Interviewer: The target is a halobacterial output domain-containing protein: MSQHQDNELEKTPGYTTETELVRRYDRPVKVSDAVTSTVTEAIDQWSELSTSPPLWEFVDADKLDGLFKTKANDDSTFRPSVEFNFQGCRVVVLYGPSIRVIIDRYP

The starting antibody Fv, with heavy (HC) and light (LC) chains each numbered sequentially, is: VH: QVQLQQPGAELVKPGASVRLSCKASGYNFLGYNIYWVRQRPGQGLQSIGGIQPFTEIINFNERFKTKATLTVDKSSSIAYLQLNSLTSEDSAVYYCTRGIYEDPSIYFDYWGQGTLVTVSA VL: DIQMTQTTSSLSASLGDRVTISCRASQDIRNYLNWYQQKPDGTVKLLIYYTSNLHSGVSSRFSGSGSGTDYSLTIKNLEQEDIATYFCQQSVTTPSTFGGGTKLEIK

Predicted structure:
Amino acid sequence: MSQHQDNELEKTPGYTTETELVRRYDRPVKVSDAVTSTVTEAIDQWSELSTSPPLWEFVDADKLDGLFKTKANDDSTFRPSVEFNFQGCRVVVLYGPSIRVIIDRYP
Amino acid sequence: QVQLQQPGAELVKPGASVRLSCKASGYNFLGYNIYWVRQRPGQGLQSIGGIQPFTEIINFNERFKTKATLTVDKSSSIAYLQLNSLTSEDSAVYYCTRGIYEDPSIYFDYWGQGTLVTVSA
Amino acid sequence: DIQMTQTTSSLSASLGDRVTISCRASQDIRNYLNWYQQKPDGTVKLLIYYTSNLHSGVSSRFSGSGSGTDYSLTIKNLEQEDIATYFCQQSVTTPSTFGGGTKLEIK
Repeated sequence: MSQHQDNELEKTPGYTTETELVRRYDRPVKVSDAVTSTVTEAIDQWSELSTSPPLWEFVDADKLDGLFKTKANDDSTFRPSVEFNFQGCRVVVLYGPSIRVIIDRYP
Repeated sequence: QVQLQQPGAELVKPGASVRLSCKASGYNFLGYNIYWVRQRPGQGLQSIGGIQPFTEIINFNERFKTKATLTVDKSSSIAYLQLNSLTSEDSAVYYCTRGIYEDPSIYFDYWGQGTLVTVSA
Repeated sequence: DIQMTQTTSSLSASLGDRVTISCRASQDIRNYLNWYQQKPDGTVKLLIYYTSNLHSGVSSRFSGSGSGTDYSLTIKNLEQEDIATYFCQQSVTTPSTFGGGTKLEIK
């Protein structure tokens, strides 16, 4: 069912430093949308990043979303994480009561 | 009671490939990343890369991109490191370890015993 | 890669002593610094993560401190079981990198 309502990604305040950008997303949230939003902010903040090659050449969106939907997500102690590289930056996705996306850049 | 079980040793010939195993038990295997770390004789520890077992998403040390392949067998809770085109410089102890990302950091909280790989003619 | 340097490769001390092992990063690692103990039989254990957090089950005789590029591990009331090599590790970038180790011996 598509939501016709303004189903925008909800962010709680994160933080940004010269080398790190962190964003938190309250549920309900599609993990791939959370990652897209965070990476878009990083591209806007850091000139060495760009939209080409696109994000999904670096990581499989369906796999990110699939982990969120496993039976193990009913276990309050289940806190998986995923790490991948995007254009030289480390991206970490932390699964939990909210989704946290962390992007670290280094030359 | 987290355990990562590795065979003790592998003897292989130059040019061959070897697949090292890491059997996990005592926790939810699919929920935690497995990392591989190499220690050459008389040297420190060197990260190879890690894999998330459910998604199979990999993060590599680029120096190992062509030397190493990371896979898992989800149903058996086994992680694998395959090393290709072995030379004597690949002789080392290879550890598997469980990676925890606990904001703000990543760390390796439980380690296998290590597998000694010896590459000899 | 970020280089991690432990300038002291070997250290001798007496039972009951307090020792400090130093670790320096080639650039700011924002406290993403872990300490590991490798026993003579090759067994590796986590001691401290994120500079100063004691891992579950680790003796309070161990403590960590530092910031920026300079970090240290302190062991007080040295015991026979502390004979080991101690490694620092930065976890701010991929690849994660380790110091060369400091071998602690009891005289």

Designer: All structures and binding effects here are computed, not measured.

Interviewer: Is binding better after HC N33L, F54I and T55Q with LC V92Y, or not?

Designer: Not. It's predicted to be far worse, so the parent stays. Originally, HC N33 hydrogen-bonds to target S81, HC F54 and T55 rest on the target's K63–T70 helix, and LC V92 meets target R90 and Y106. The variant cannot be placed reliably, and no single mutation can be blamed.

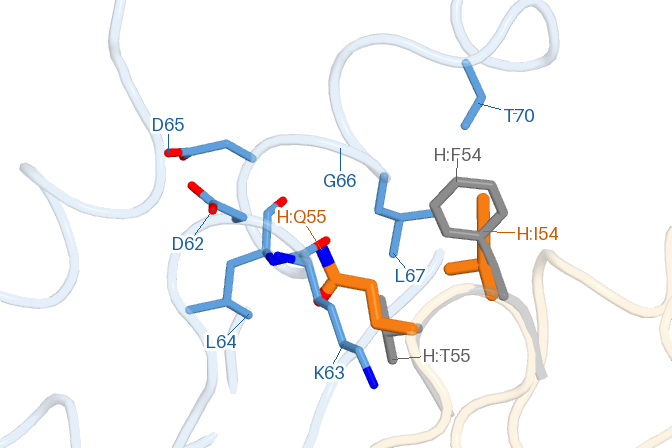
HC F54I and T55Q are overlaid on the parent's pose near target K63, L67 and T70, with old side chains gray, new ones orange and target residues blue. Each close-up shows one of several predicted models, with close polar atoms joined by dashes; the text follows the consensus of the predictions, so the two can differ.

Interviewer: Suppose LC S96R were introduced. What would happen to binding?

Designer: It would likely improve. This CDR-L3 serine has no stable contact, whereas arginine forms a salt bridge with target E83. The longer reach probably helps, despite the nearby positive charge of target R90. This becomes the parent.

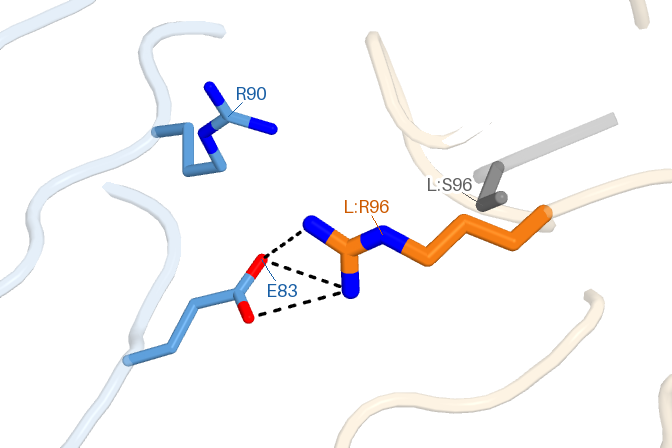
LC S96R is shown with target E83 and R90.

Interviewer: Does HC P104I confer improved recognition of the target?

Designer: Yes, predicted recognition improves, and the mutation is kept. The CDR-H3 proline makes no lasting contact. Isoleucine lies against target R90, I102 and D104, and its backbone hydrogen-bonds to R90. Those gains apparently outweigh HC I57 losing touch with target V59.

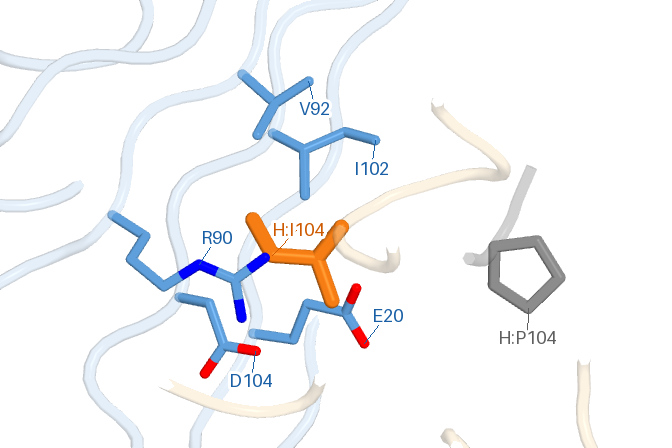
HC P104I is shown near target R90, I102 and D104, with the old binder overlaid on the new pose.

Interviewer: How does LC V92E alter recognition?

Designer: Predicted recognition is essentially unchanged, so valine stays. Glutamate keeps the CDR-L3 backbone bond to target R90 but leaves target Y106. Hydrogen bonds from HC I104 to R90 and from LC Q27 and D28 to Y106 also go. The contacts don't explain why this costs so little.

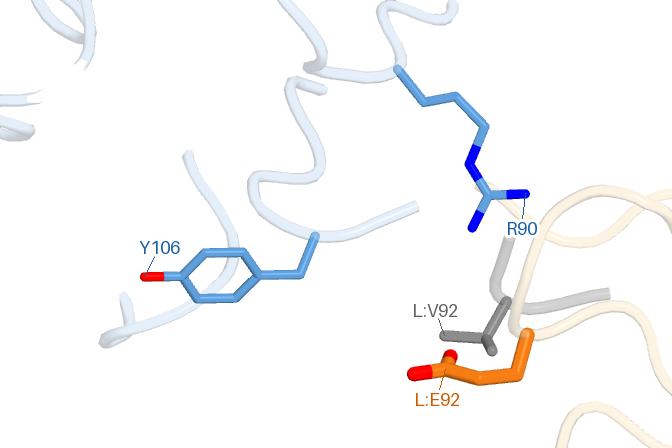
LC V92E is shown with target R90 and Y106.

Interviewer: Is binding better after HC N28S, Y32S, I57L and N59V?

Designer: Not better; it's predicted to be about the same, and the parent stands. In CDR-H1, S28 still touches target F78, but S32 gives up the target's T77–R79 loop. In CDR-H2, L57 adds target F84, while V59 touches target E83 without the former hydrogen bond. HC T55 also loses its bond to target K63. Gains may offset losses.

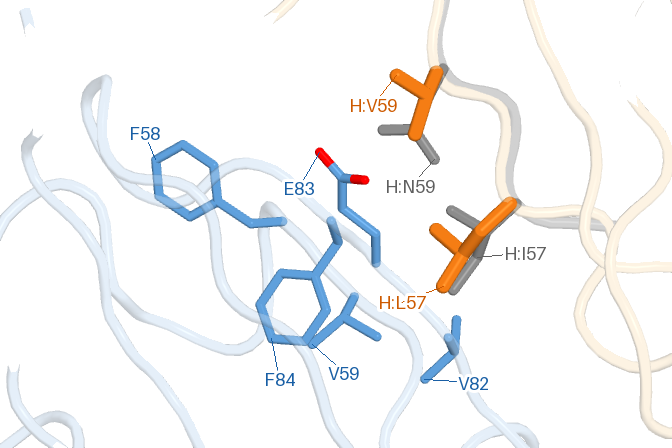
HC I57L and N59V appear beside target V82, E83 and F84.

Interviewer: Suppose HC N33D, Y35F and N59G came in with LC V92A. What would happen?

Designer: Probably little change at all, so none is kept. HC D33 only grazes target S81, HC F35 and G59 lose target E83, and HC I57 leaves target V82. LC A92 preserves valine's contacts. The lost interactions seem dispensable in this combination.

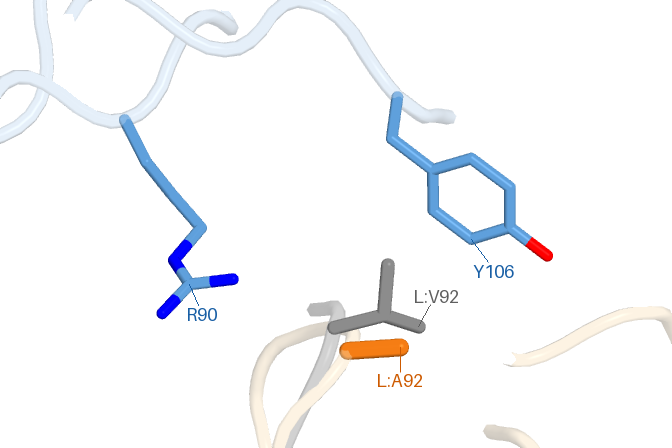
LC V92A appears beside target R90 and Y106.

Interviewer: Does LC V92I improve recognition?

Designer: No; predicted recognition is unaffected, and valine remains. Isoleucine makes the same backbone bond to target R90 and also leans on Y106, so its extra carbon seems to add nothing.

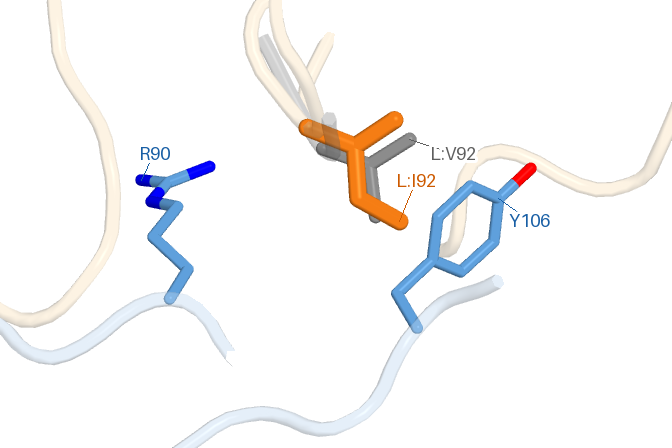
LC V92I is drawn with target R90 and Y106.

Interviewer: How does HC Y35F alone alter recognition?

Designer: In the prediction it hardly changes, so tyrosine stays. Removing the hydroxyl from this CDR-H1 residue ends a marginal contact with target E83, which presumably contributes little.

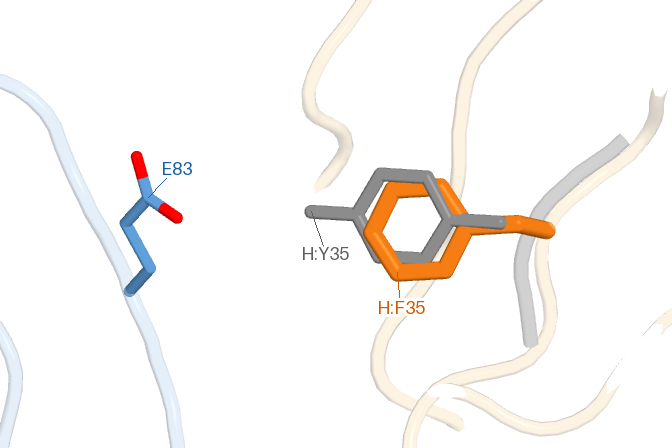
HC Y35F is drawn with target E83.

Interviewer: Is binding better after LC D28W, or not?

Designer: Not better; it's modelled as about equal, and aspartate stays. Both residues bond to target Y106 through the CDR-L1 backbone, which may explain why such different side chains are interchangeable.

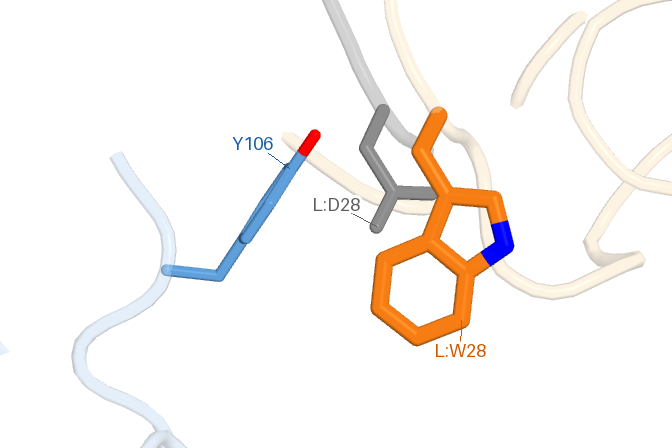
LC D28W is shown beside target Y106.

Interviewer: Suppose LC R96F were introduced. What would binding do?

Designer: Probably change very little. The salt bridge to target E83 goes, as does LC R30's contact with target Y106. But phenylalanine rests against target R90 without charge repulsion, suggesting another way to fill this space. The parent keeps arginine.

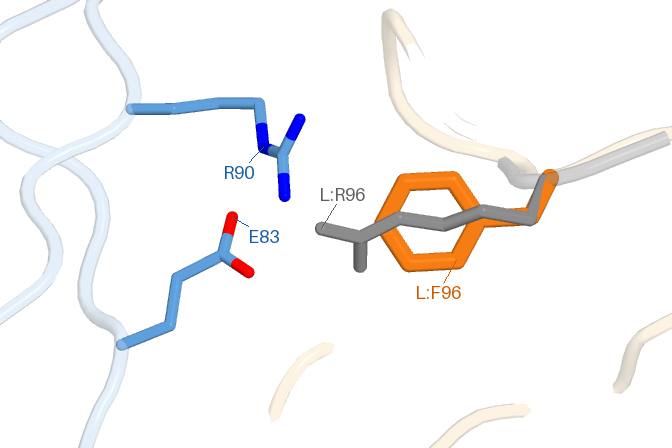
LC R96F appears with target E83 and R90.

Interviewer: Does HC T55I confer improved recognition?

Designer: No; computed recognition stays level, so threonine remains. This CDR-H2 position trades its backbone bond to target K63 for added packing against L64 and V82, while HC I57 moves from target V82 to V59. It looks like an even exchange.

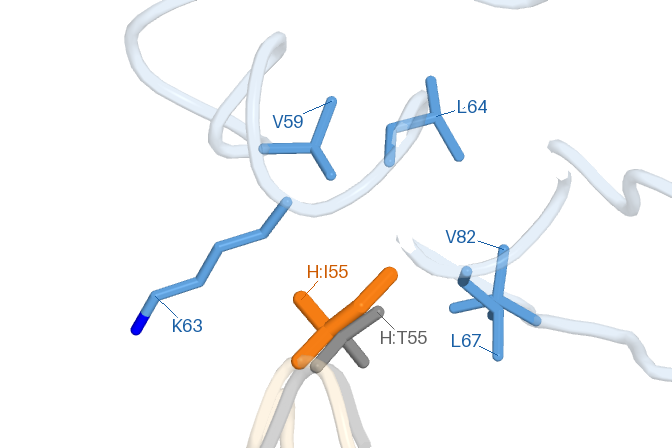
HC T55I is shown among target V59, K63, L64, L67 and V82.

Interviewer: How does LC V92G alter recognition?

Designer: It's predicted to be much the same, and valine stays. Glycine loses the contact with target Y106 but retains the backbone bond to R90, so a side chain seems optional here.

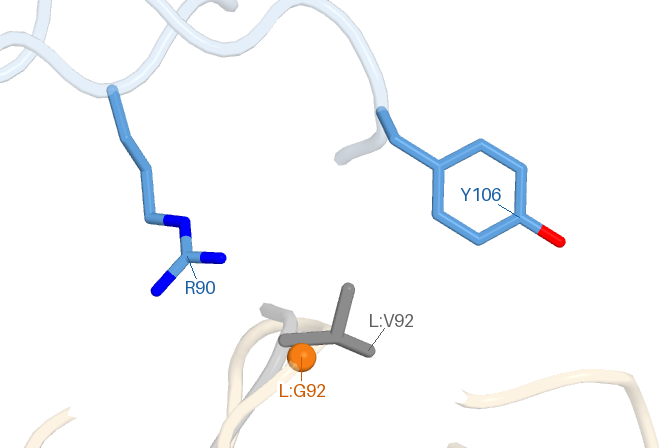
LC V92G is shown with target R90 and Y106.

Interviewer: Is binding better after HC D103M with LC Q27F, T93V and R96S?

Designer: Better, yes, by prediction, and this becomes the parent. In CDR-H3, M103 exchanges a salt bridge with target R100 for hydrophobic contact with Y15, V22 and I102. In CDR-L1, F27 replaces a hydrogen bond to target Y106 with packing against Y106 and P107. In CDR-L3, V93 leans on target Y106, where threonine bonded to P107, and the restored S96 gives up the bridge to target E83.

Elsewhere, HC N28, L30 and F54 gain contacts with target T70, while some HC contacts with target L67 and V82 disappear. Added nonpolar packing plausibly drives the gain, but no mutation can be credited alone.

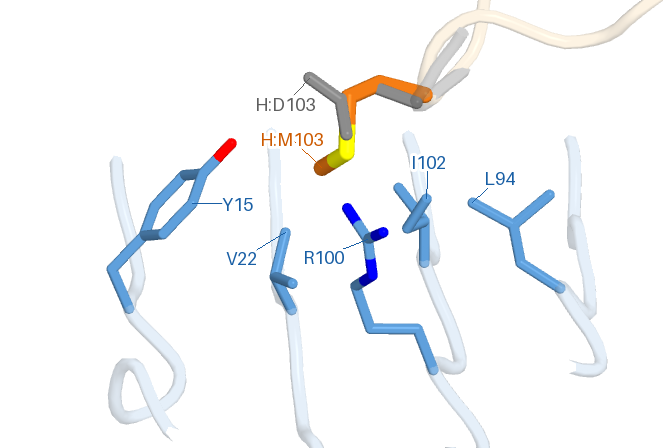
HC D103M is shown among target Y15, V22, R100 and I102.

Interviewer: Suppose HC Y32L were introduced. What would happen?

Designer: Probably little change, so tyrosine stays. Leucine holds target F78 but loses R79. HC I100 picks up target F78, HC N28 moves from target T70 and F78 to A72, and HC L30 leaves T70. The rearrangement may compensate for the losses.

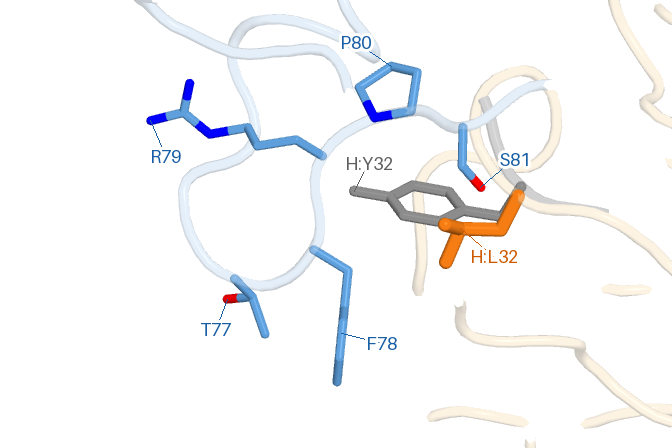
HC Y32L is drawn along target T77 to S81.

Interviewer: Do HC Y32I and F54L with LC R30T and V92W improve recognition?

Designer: No, predicted recognition worsens greatly, and the parent stands. HC I32 loses target F78 and R79. HC L54 reaches target F78 but retains only L67 from the helix. LC T30 loses arginine's salt bridges to target E20 and D104, and both it and LC W92 leave target Y106. The binder shifts, with HC I57 meeting target V59, K63 and L64, and HC G31 losing its bond to target S81. Lost helix packing and charge pairing are plausible causes, though neither is isolated.

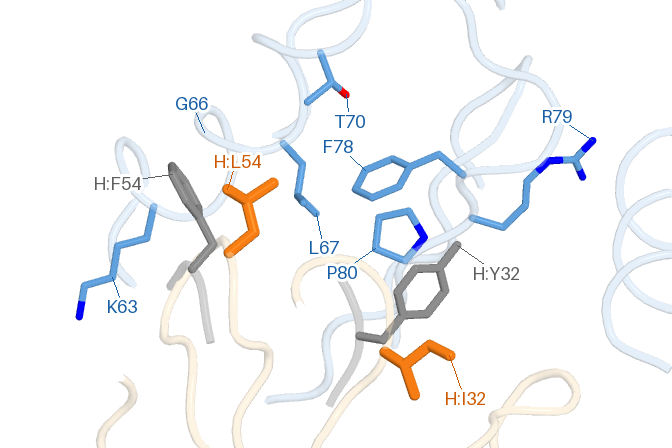
HC F54L and Y32I appear with target K63, L67, T70, F78 and R79.

Interviewer: Which design is best overall?

Designer: The one carrying HC D103M and P104I with LC Q27F and T93V. Its interface is confidently modelled, and it's predicted to bind far better than the start: VH: QVQLQQPGAELVKPGASVRLSCKASGYNFLGYNIYWVRQRPGQGLQSIGGIQPFTEIINFNERFKTKATLTVDKSSSIAYLQLNSLTSEDSAVYYCTRGIYEMISIYFDYWGQGTLVTVSA VL: DIQMTQTTSSLSASLGDRVTISCRASFDIRNYLNWYQQKPDGTVKLLIYYTSNLHSGVSSRFSGSGSGTDYSLTIKNLEQEDIATYFCQQSVVTPSTFGGGTKLEIK

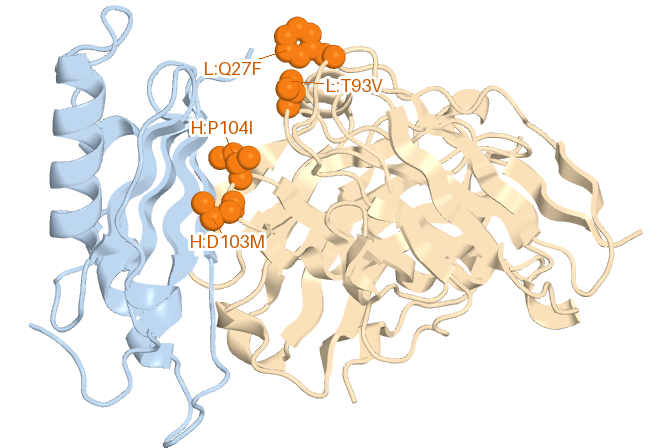
The final complex shows the target in pale blue and the binder in pale orange, with side chains that differ from the start as orange spheres.

Interviewer: What does this target want from a binder?

Designer: The predictions favor hydrophobic CDR-H3 side chains on the strands around target I102, with HC I104 best supported and HC Y101 and M103 alongside. They also favor nonpolar LC F27 and V93 against target Y106, though the evidence for these and M103 is shared.

The modelled interface also rests on aromatic HC F54 against the helix, CDR-H1 hydrogen bonds to target S81, and positive LC R30 pairing with target E20 and D104. LC 28 and 92 bond through their backbones and tolerate varied side chains. At LC 96, arginine helps and phenylalanine matches it, yet the best design manages with serine. The predictions argue against combining a smaller residue at HC 54 with a bulky aromatic at LC 92: both large setbacks include that pairing, although other mutations accompany it.